# Interface mutations in a nanobody designed against a DUF3775 protein

The starting design is a nanobody (VHH) modelled against a DUF3775 domain-containing protein from Pseudomonadota, which it meets with all three CDRs and part of its framework. All structures and binding effects described here are inferred by computation, not observed in experiments.

Target sequence: MLDISNAKIAQVIMLSREGKMAEGQLHGFIANLNEDEQASLVAVMWIGREDFDPEDLAEAKRTALAEASAPTEEYLSNQPLLADYLESGLDALGVDVTEAEADVMRR

Starting nanobody sequence: EVQLVESGGRLVRTGGSLRLSCAASGRTSSLSVVGWFRQAPGKEREVVAAIFSRSGKTWHADFVKGRFTISRDNAKNTVYLQMNSLKPEDTAVYYCAAERKGYGVDYLAYWGQGTQVTVSS

Predicted structure:
């Protein structure tokens, strides 16, 4: 179970794909997520990197909360393929964010 | 502990081809993604291609799509970058890098020393 909405994940994906121009916005958006939201985001990214199987989402979230060694916004915003990892992780989890991504773009 | 050693960089003509190798040694089971990066003088380092350690799925940047192909040989613990239709704009130091599984102190925990690729007109 993800503790972060599809809309928020979609926003991270879109900001990440805008590259250096949106780096500060990406950093700030992640920093303003609560701890449980941040752990879900890290877990999705780890599943997309194939560090965890999608069946182990709960373990990935627990690990993200217990083992954070840097602020989540610093860790994630410096991943060069963050958007691709998040999309791969969501695909592995069976989560479709296409509608949420379209909504983010309408704004 | 993982060590990455690149090889194969050299001078080639425009339109030529070149294959880079990245030999990994040590605790390679700790790796999640292995990738190629490049940095031209005065430019920021940029990701070129990546390969997922478990599945072997690949990713390529748009600026090399159709020209470069990342691949691997698990028996040799080696990742390759096949570079075709080379252009002078591809001139750079090419680095192999690997991301560590889970939280690490570094975002890309392991880097090679780099190999120079020069594409002449």
């Amino acid at each position: 179970m993800l503790d972060i909405s599809n809309a928020k994940i979609a926003q991270v994906i879109m900001l990440s794909r805008e590259g250096k121009m949106a780096e500060g916005q990406l950093h700030g958006f992640i920093a303003n997520l609560n701890e449980d939201e941040q752990a879900s985001l890290v877990a999705v990214m780890w599943i997309g990197r194939e560090d965890f199987d999608p069946e182990d989402l709960a373990e990935a979230k627990r690990t993200a909360l217990a083992e954070a060694s840097a602020p989540t916004e610093e860790y994630l915003s410096n991943q060069p393929l963050l958007a691709d990892y998040l999309e791969s992780g969501l695909d592995a989890l069976g989560v479709d964010v296409t509608e949420a991504e379209a909504d983010v773009m309408r704004r | 502990e993982v060590q990455l050693v690149e090889s194969g960089g050299r001078l080639v003509r425009t339109g030529g081809s070149l294959r880079l190798s990245c030999a990994a040694s040590g605790r390679t089971s700790s790796l999640s993604v292995v990738g190629w990066f490049r940095q031209a003088p005065g430019k920021e380092r940029e990701v070129v291609a990546a390969i997922f350690s478990r599945s072997g799925k690949t990713w390529h940047a748009d600026f090399v799509k159709g020209r470069f192909t990342i691949s691997r040989d698990n028996a040799k613990n080696t990742v390759y970058l096949q570079m075709n239709s080379l252009k002078p704009e591809d001139t750079a130091v090419y680095y192999c890098a690997a991301e560590r599984k889970g939280y690490g102190v570094d975002y890309l925990a392991y880097w090679g020393q780099g190999t120079q690729v020069t594409v002449s007109s």

Residues are numbered sequentially along each chain, not by an antibody scheme. In CDR1, S32 hydrogen-bonds to target D51, and V33 rests against target R49 and Y85. In CDR2, F52, R54, S55 and K57 gather around target E50, part of an acidic loop, while W59 lies on target L81 and D84. In CDR3, E99 forms a salt bridge with target R49, the backbone at R100 and G102 hydrogen-bonds to the target, and Y103 sits among target V42, W46, A64, E67, A68 and Y75. Binder Y107 touches target Y75 and N78. From the framework, F37 meets target P80 and E44 pairs with target K20.

Each design is compared with the baseline, the best design up to that point.

## 1. S55R

S55R, in CDR2, is strongly disfavored by the calculation. The baseline serine hydrogen-bonds to target E50 through both its backbone and its side chain. Arginine might seem a natural partner for a glutamate, but the mutant cannot be placed reliably on the target. The likely inference is that a short side chain with suitable geometry matters more here than complementary charge.

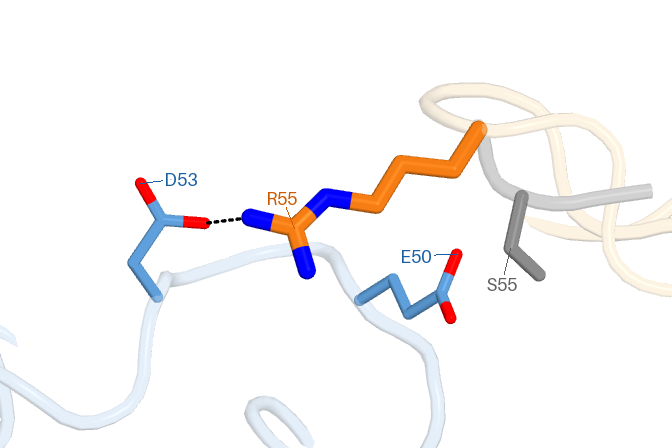
S55R beside target E50 and D53, with the old side chain in gray, the new one in orange and target residues in blue. Throughout, dashed lines are the polar contacts of just the one model drawn; the description keeps to bonds found in a majority of the models.

## 2. S32A

The calculation favors S32A, which becomes the baseline. This CDR1 position gives up its hydrogen bond to target D51 and instead rests against target R49, whose long side chain offers a methyl group some nonpolar surface. Elsewhere, binder Y103 gains a hydrogen bond to the backbone of target A64 and loses contact with target V42. Either the local packing or this adjustment in CDR3 could account for the gain.

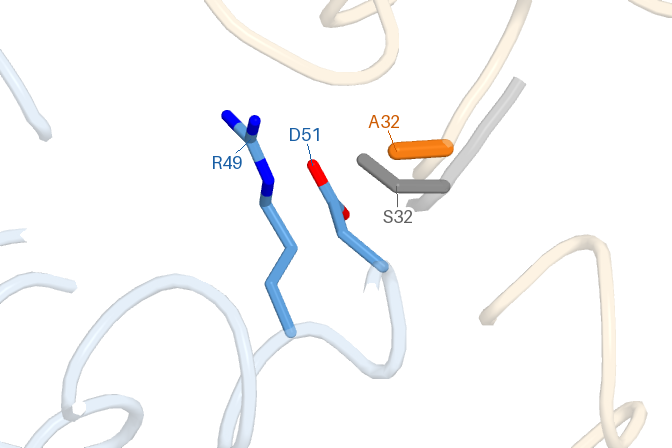
S32A with target R49 and D51.

## 3. A32S/V33I/R54S

The combination A32S/V33I/R54S is strongly disfavored. In the baseline, A32 and V33 of CDR1 lie against target R49, with V33 also reaching target Y85. R54 of CDR2 hydrogen-bonds to the backbone of target E50 and forms a salt bridge with target D53. The mutations undo the favored alanine, enlarge the valine and remove a positive charge beside the acidic loop. No dependable model of the complex results, and this design alone cannot separate their effects.

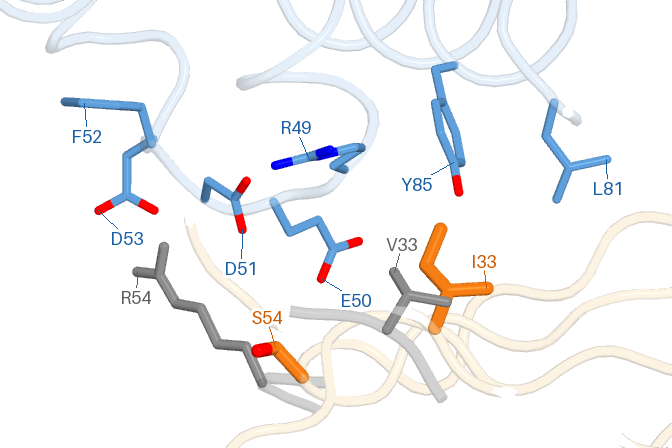
V33I and R54S among target R49, E50, D51, D53 and Y85.

## 4. S55K/W59N/R100D

S55K/W59N/R100D is also disfavored by a wide margin. It replaces the serine bonded to target E50, the tryptophan covering target L81 and D84, and the CDR3 arginine whose backbone bonds to target R49. The mutant's position on the target is uncertain. Crowding by lysine, loss of the broad indole surface and a new negative charge facing an acidic target are all plausible contributors.

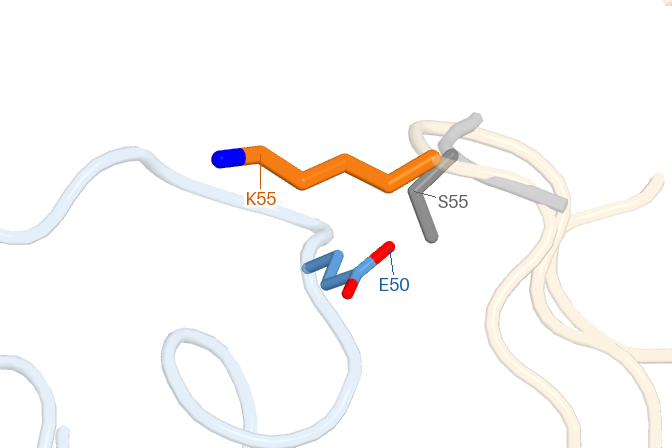
S55K near target E50, with the variant superimposed on the earlier design's pose.

## 5. R100Q

R100Q is favored by the calculation and joins S32A in the baseline. Arginine and glutamine make the same backbone hydrogen bond to target R49, and neither side chain has a steady partner on the target. Binder Y103 regains its contact with target V42. The benefit may therefore come indirectly, through the way CDR3 settles, since the contacts at position 100 do not explain it.

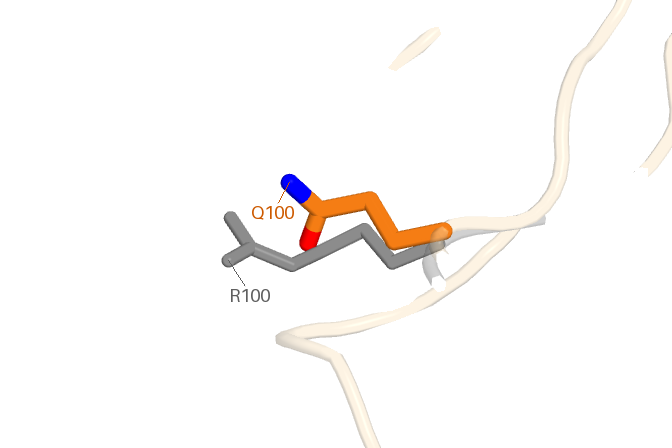
R100Q, with no target residue near enough to be drawn.

## 6. V33I

On its own, V33I is strongly disfavored. The baseline valine sits against target R49, and isoleucine adds only a methylene group, yet the nanobody no longer adopts a well-defined position on the target. This suggests a snug site with little room to spare. The mutation could be enough to explain design 3, although that does not show the other mutations there to be harmless.

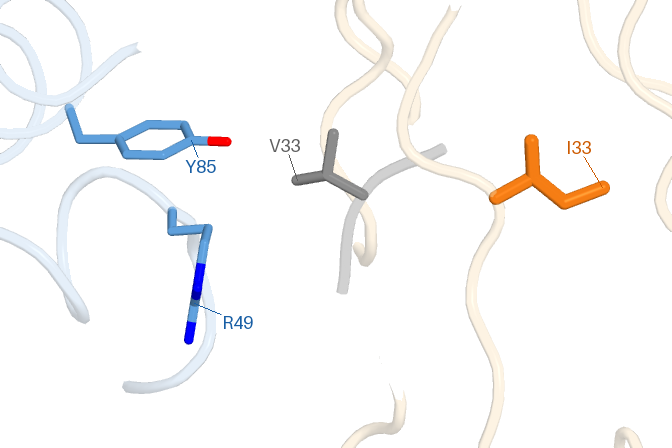
V33I with target R49 and Y85, overlaid on the earlier design's pose.

## 7. G102W

The calculation strongly disfavors G102W. In the baseline, the backbone of this CDR3 glycine hydrogen-bonds to target R49, D51 and Y75, which requires a close approach. With tryptophan, no reliable complex is predicted. A bulky ring probably cannot be accommodated while the backbone stays within reach of those partners.

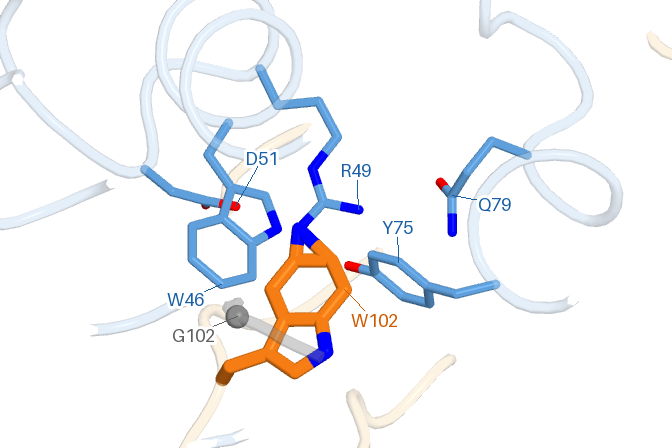
G102W amid target W46, R49, D51, Y75 and Q79.

## 8. G102V

G102V, a smaller substitution at the same position, is strongly disfavored as well. The glycine's bonds to target R49, D51 and Y75 again give way to an uncertain placement. Together, the two designs suggest that this position needs either the absence of a side chain or a backbone conformation that glycine adopts far more readily than other residues.

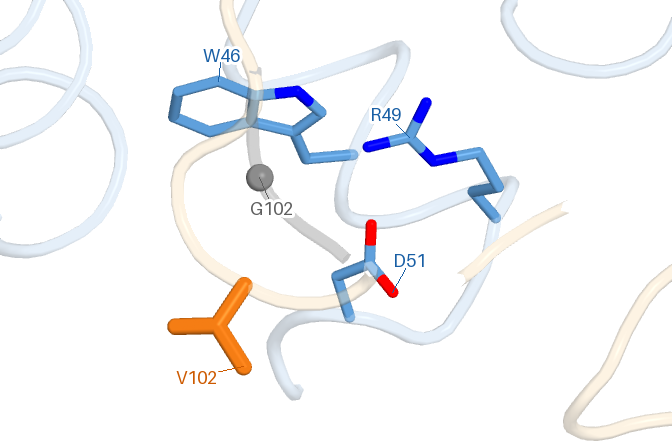
G102V with target W46, R49 and D51.

## 9. Y103F

Y103F is heavily disfavored by the calculation. The baseline tyrosine of CDR3 nestles among target V42, W46, A64, E67, A68 and Y75, a largely helical pocket, and hydrogen-bonds to the backbone of target A64. Phenylalanine keeps the ring and lacks only the hydroxyl, but yields no trustworthy binding mode. The polar tip thus appears to help anchor the ring.

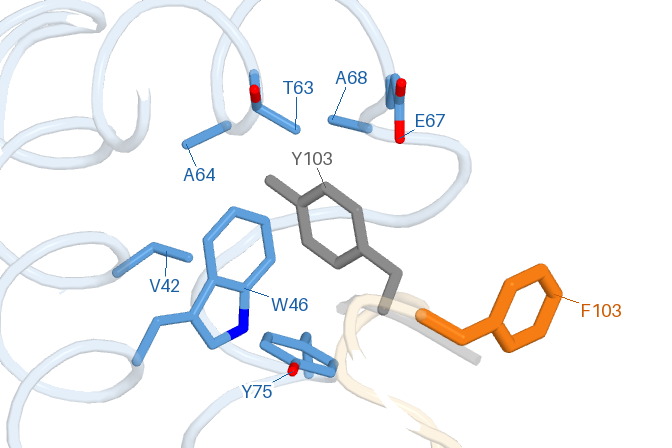
Y103F among target V42, W46, A64, E67 and Y75, superimposed on the earlier design's pose.

## 10. Y103N

The calculation likewise strongly disfavors Y103N. Asparagine can donate a hydrogen bond, but it is much shorter than tyrosine and has no ring to lay against target W46 and Y75. The complex is too uncertain for new contacts to be assigned. Read with design 9, the result suggests that the pocket calls for aromatic bulk and a donor in the same side chain.

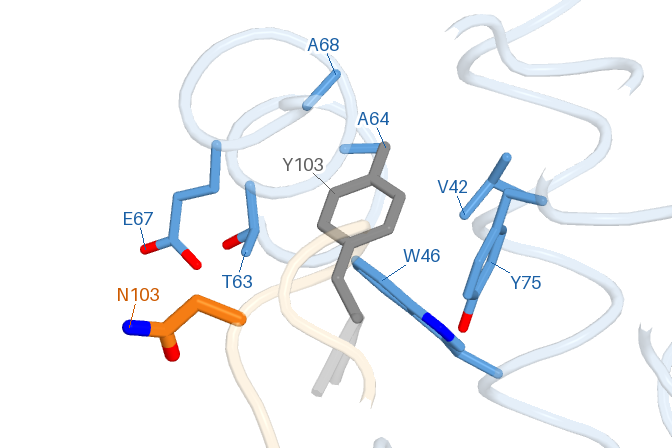
Y103N among target V42, W46, A64, E67 and Y75, overlaid on the earlier design's pose.

## 11. F52V/Y103W/Y107N

F52V/Y103W/Y107N is disfavored, though less severely than the preceding designs. In CDR2, valine keeps the contact of binder F52 with target E50 but loses those with target R49 and Y85, while binder R54 gains contact with target E50. W103 occupies the tyrosine's pocket and retains the hydrogen bond to the backbone of target A64, presumably through its indole NH, but no longer touches target V42.

Binder Y107 has no persistent contact in the current baseline, whereas N107 lies against target N78 and Q79 and hydrogen-bonds to both. These additions do not make up the overall cost, which cannot be assigned to any single mutation.

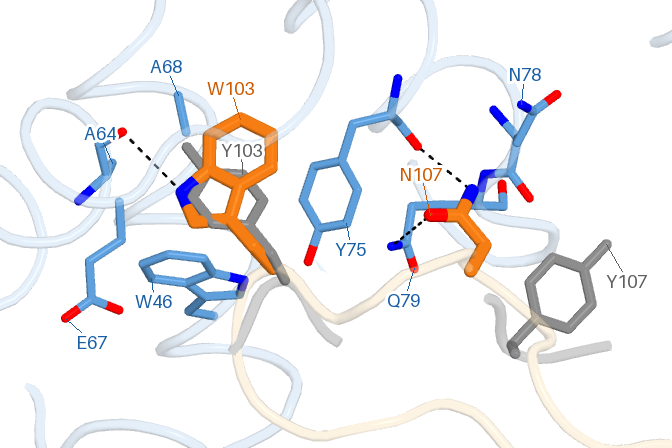
Y103W and Y107N with target W46, A64, Y75, N78 and Q79.

## 12. F52H/G102Q/Y103L

With F52H/G102Q/Y103L, the design is strongly disfavored. Histidine puts a more polar ring where binder F52 meets target R49, E50 and Y85. Glutamine adds a side chain at the closely approaching glycine, and leucine offers the tyrosine's pocket neither a ring nor a donor. No convincing complex emerges. Earlier single mutations make positions 102 and 103 the likely causes, leaving the effect of histidine unknown.

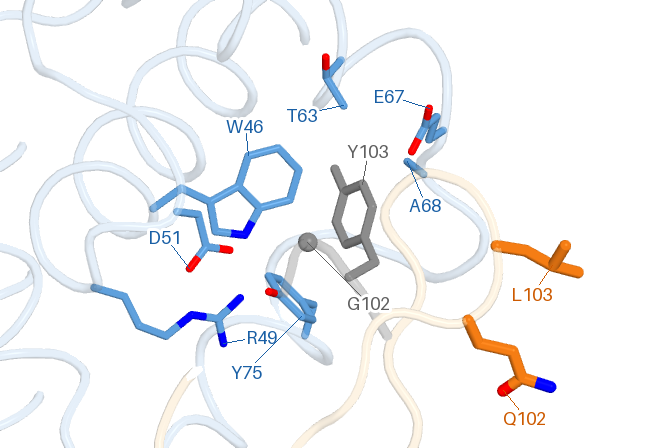
Y103L and G102Q near target W46, R49, D51, E67 and Y75, superimposed on the earlier design's pose.

## 13. W59M

W59M is disfavored by a large margin. The CDR2 tryptophan spans target L81 and D84, where a loop leads into a helix. Methionine is also hydrophobic, but it is narrower and more flexible, and the mutant has no well-determined placement. The broad, rigid face of the indole seems to matter, a reading also consistent with design 4, which includes W59N.

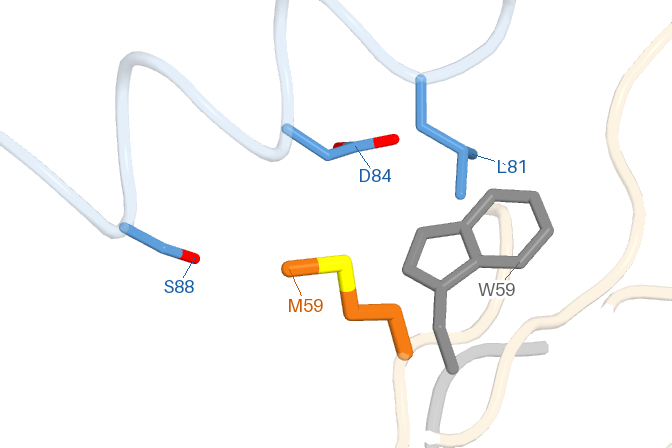
W59M beside target L81, D84 and S88.

## 14. Y107P

The calculation favors Y107P, and it is carried forward with S32A and R100Q. Neither the tyrosine nor the proline holds a lasting contact with the target in this comparison, so the contacts do not explain the gain. Proline restricts its own backbone and may help hold CDR3 in a suitable shape, but this is conjecture.

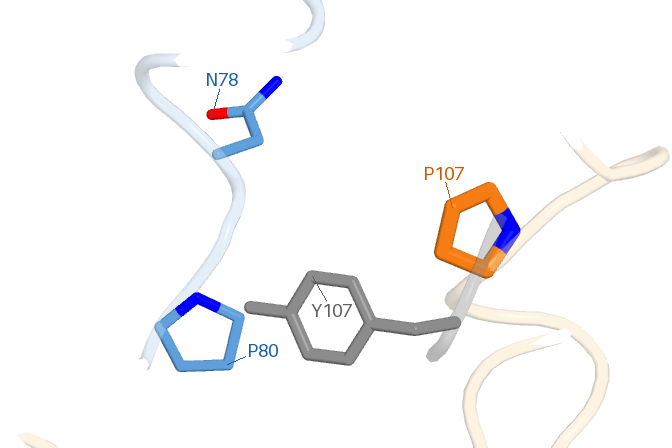
Y107P near target N78 and P80.

## 15. F52K/G104S/L108I

F52K/G104S/L108I is favored, and all three mutations enter the baseline. K52 stays against target E50 and exchanges the phenylalanine's contacts with target R49 and Y85 for a hydrogen bond to the backbone of target G48. A positive side chain plausibly suits this spot, where a helix ends and the acidic loop begins.

In CDR3, neither replaced residue has a steady target contact, whereas S104 grazes target Y75 and I108 brings nonpolar surface against target P80. Binder K101 also gains contact with target D51, while binder K57 loses its salt bridge to target E50. The improvement belongs to the set, as no design isolates its members.

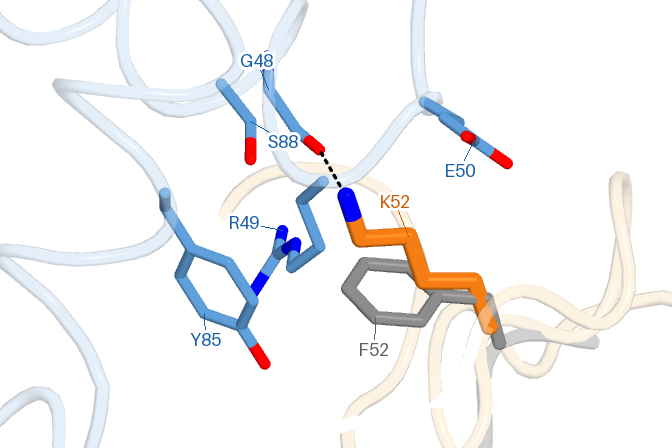
F52K with target G48, R49, E50, Y85 and S88.

## 16. S55N

S55N is strongly disfavored by the calculation. Asparagine keeps a side-chain hydrogen bond to target E50 but loses the one made by the serine's backbone. Binder K52 and K57 both gain salt bridges to that glutamate, yet binder V33 parts from target Y85 and binder Y103 loses its bond to target A64. As with arginine in design 1, a larger residue appears to disturb the fit, and the added charge pairs do not compensate.

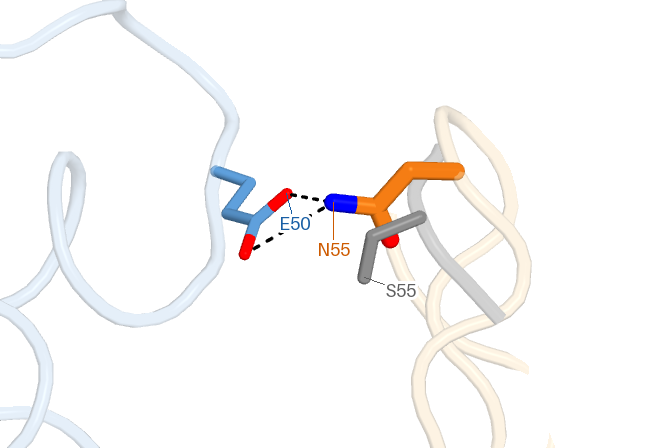
S55N beside target E50.

## 17. A32Q/A50G/Y103D

The calculation heavily disfavors A32Q/A50G/Y103D. In the baseline, A32 lies against target R49, A50 of CDR2 only brushes target L81, and Y103 fills its pocket. The mutant cannot be positioned with any certainty. Aspartate removes the ring and would bring a negative charge near target E67, making it a likely cause, although the other mutations may contribute.

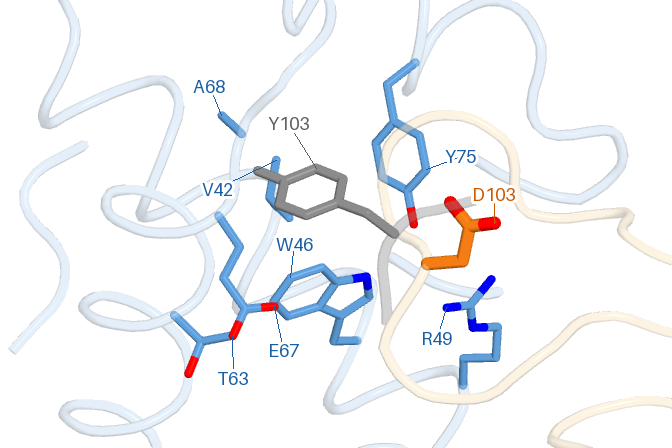
Y103D among target V42, W46, R49, E67 and Y75, overlaid on the earlier design's pose.

## 18. Q100W

Q100W is strongly disfavored, and the baseline stands. The backbone hydrogen bond to target R49 survives, but neighboring CDR3 contacts do not: K101 separates from target D51, and Y103 loses both its contact with target V42 and its bond to target A64. A bulky ring at position 100 probably shifts the loop, which again suggests that this side chain acts indirectly.

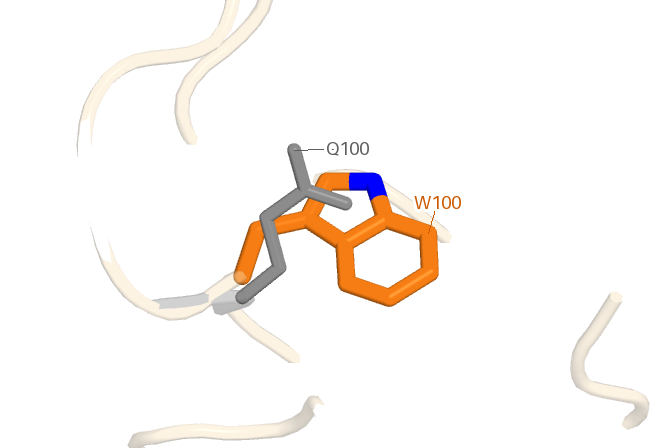
Q100W, with no target residue close enough to be shown.

## Final design

The best design overall is design 15, which carries S32A/F52K/R100Q/G104S/Y107P/L108I. The calculation strongly favors it over the starting design, and its interface is predicted with confidence. In the final model, binder P107 rests against target N78 and Q79, and framework V47 meets target L81.

Final nanobody sequence: EVQLVESGGRLVRTGGSLRLSCAASGRTSSLAVVGWFRQAPGKEREVVAAIKSRSGKTWHADFVKGRFTISRDNAKNTVYLQMNSLKPEDTAVYYCAAEQKGYSVDPIAYWGQGTQVTVSS

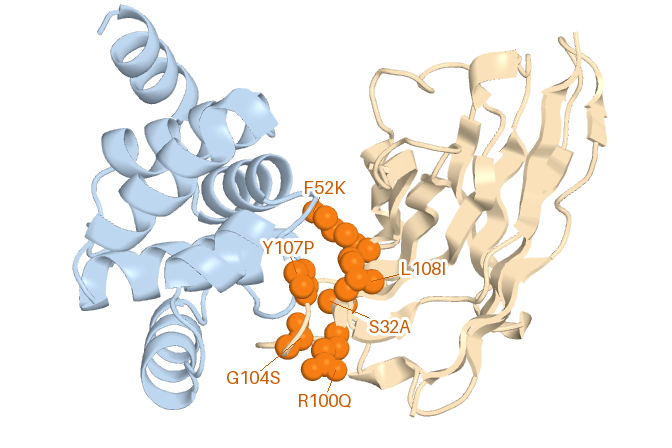
The whole final complex, with the target in pale blue, the binder in pale orange and side chains that differ from the start as orange spheres.

## What this target asks of a binder

The predictions favor a CDR3 with glycine at 102, its backbone close to target R49, D51 and Y75, and tyrosine at 103, supplying both a ring for the pocket and a donor for target A64. They also favor valine at binder position 33 against target R49, serine at 55 against target E50, and tryptophan at 59 across target L81 and D84. Binder E99 and R54 form salt bridges with target R49 and D53, respectively, although neither is tested alone.

Around this core, the preferred binder residues are a small alanine at 32, glutamine at 100 and proline at 107, with K52, S104 and I108 supported as a group. The predictions argue against enlarging positions 33, 55 or 102, placing tryptophan at 100, reducing the aromatic surface at 59, or removing the ring or hydroxyl at 103. Even beside the acidic loop, they favor a close fit over extra salt bridges.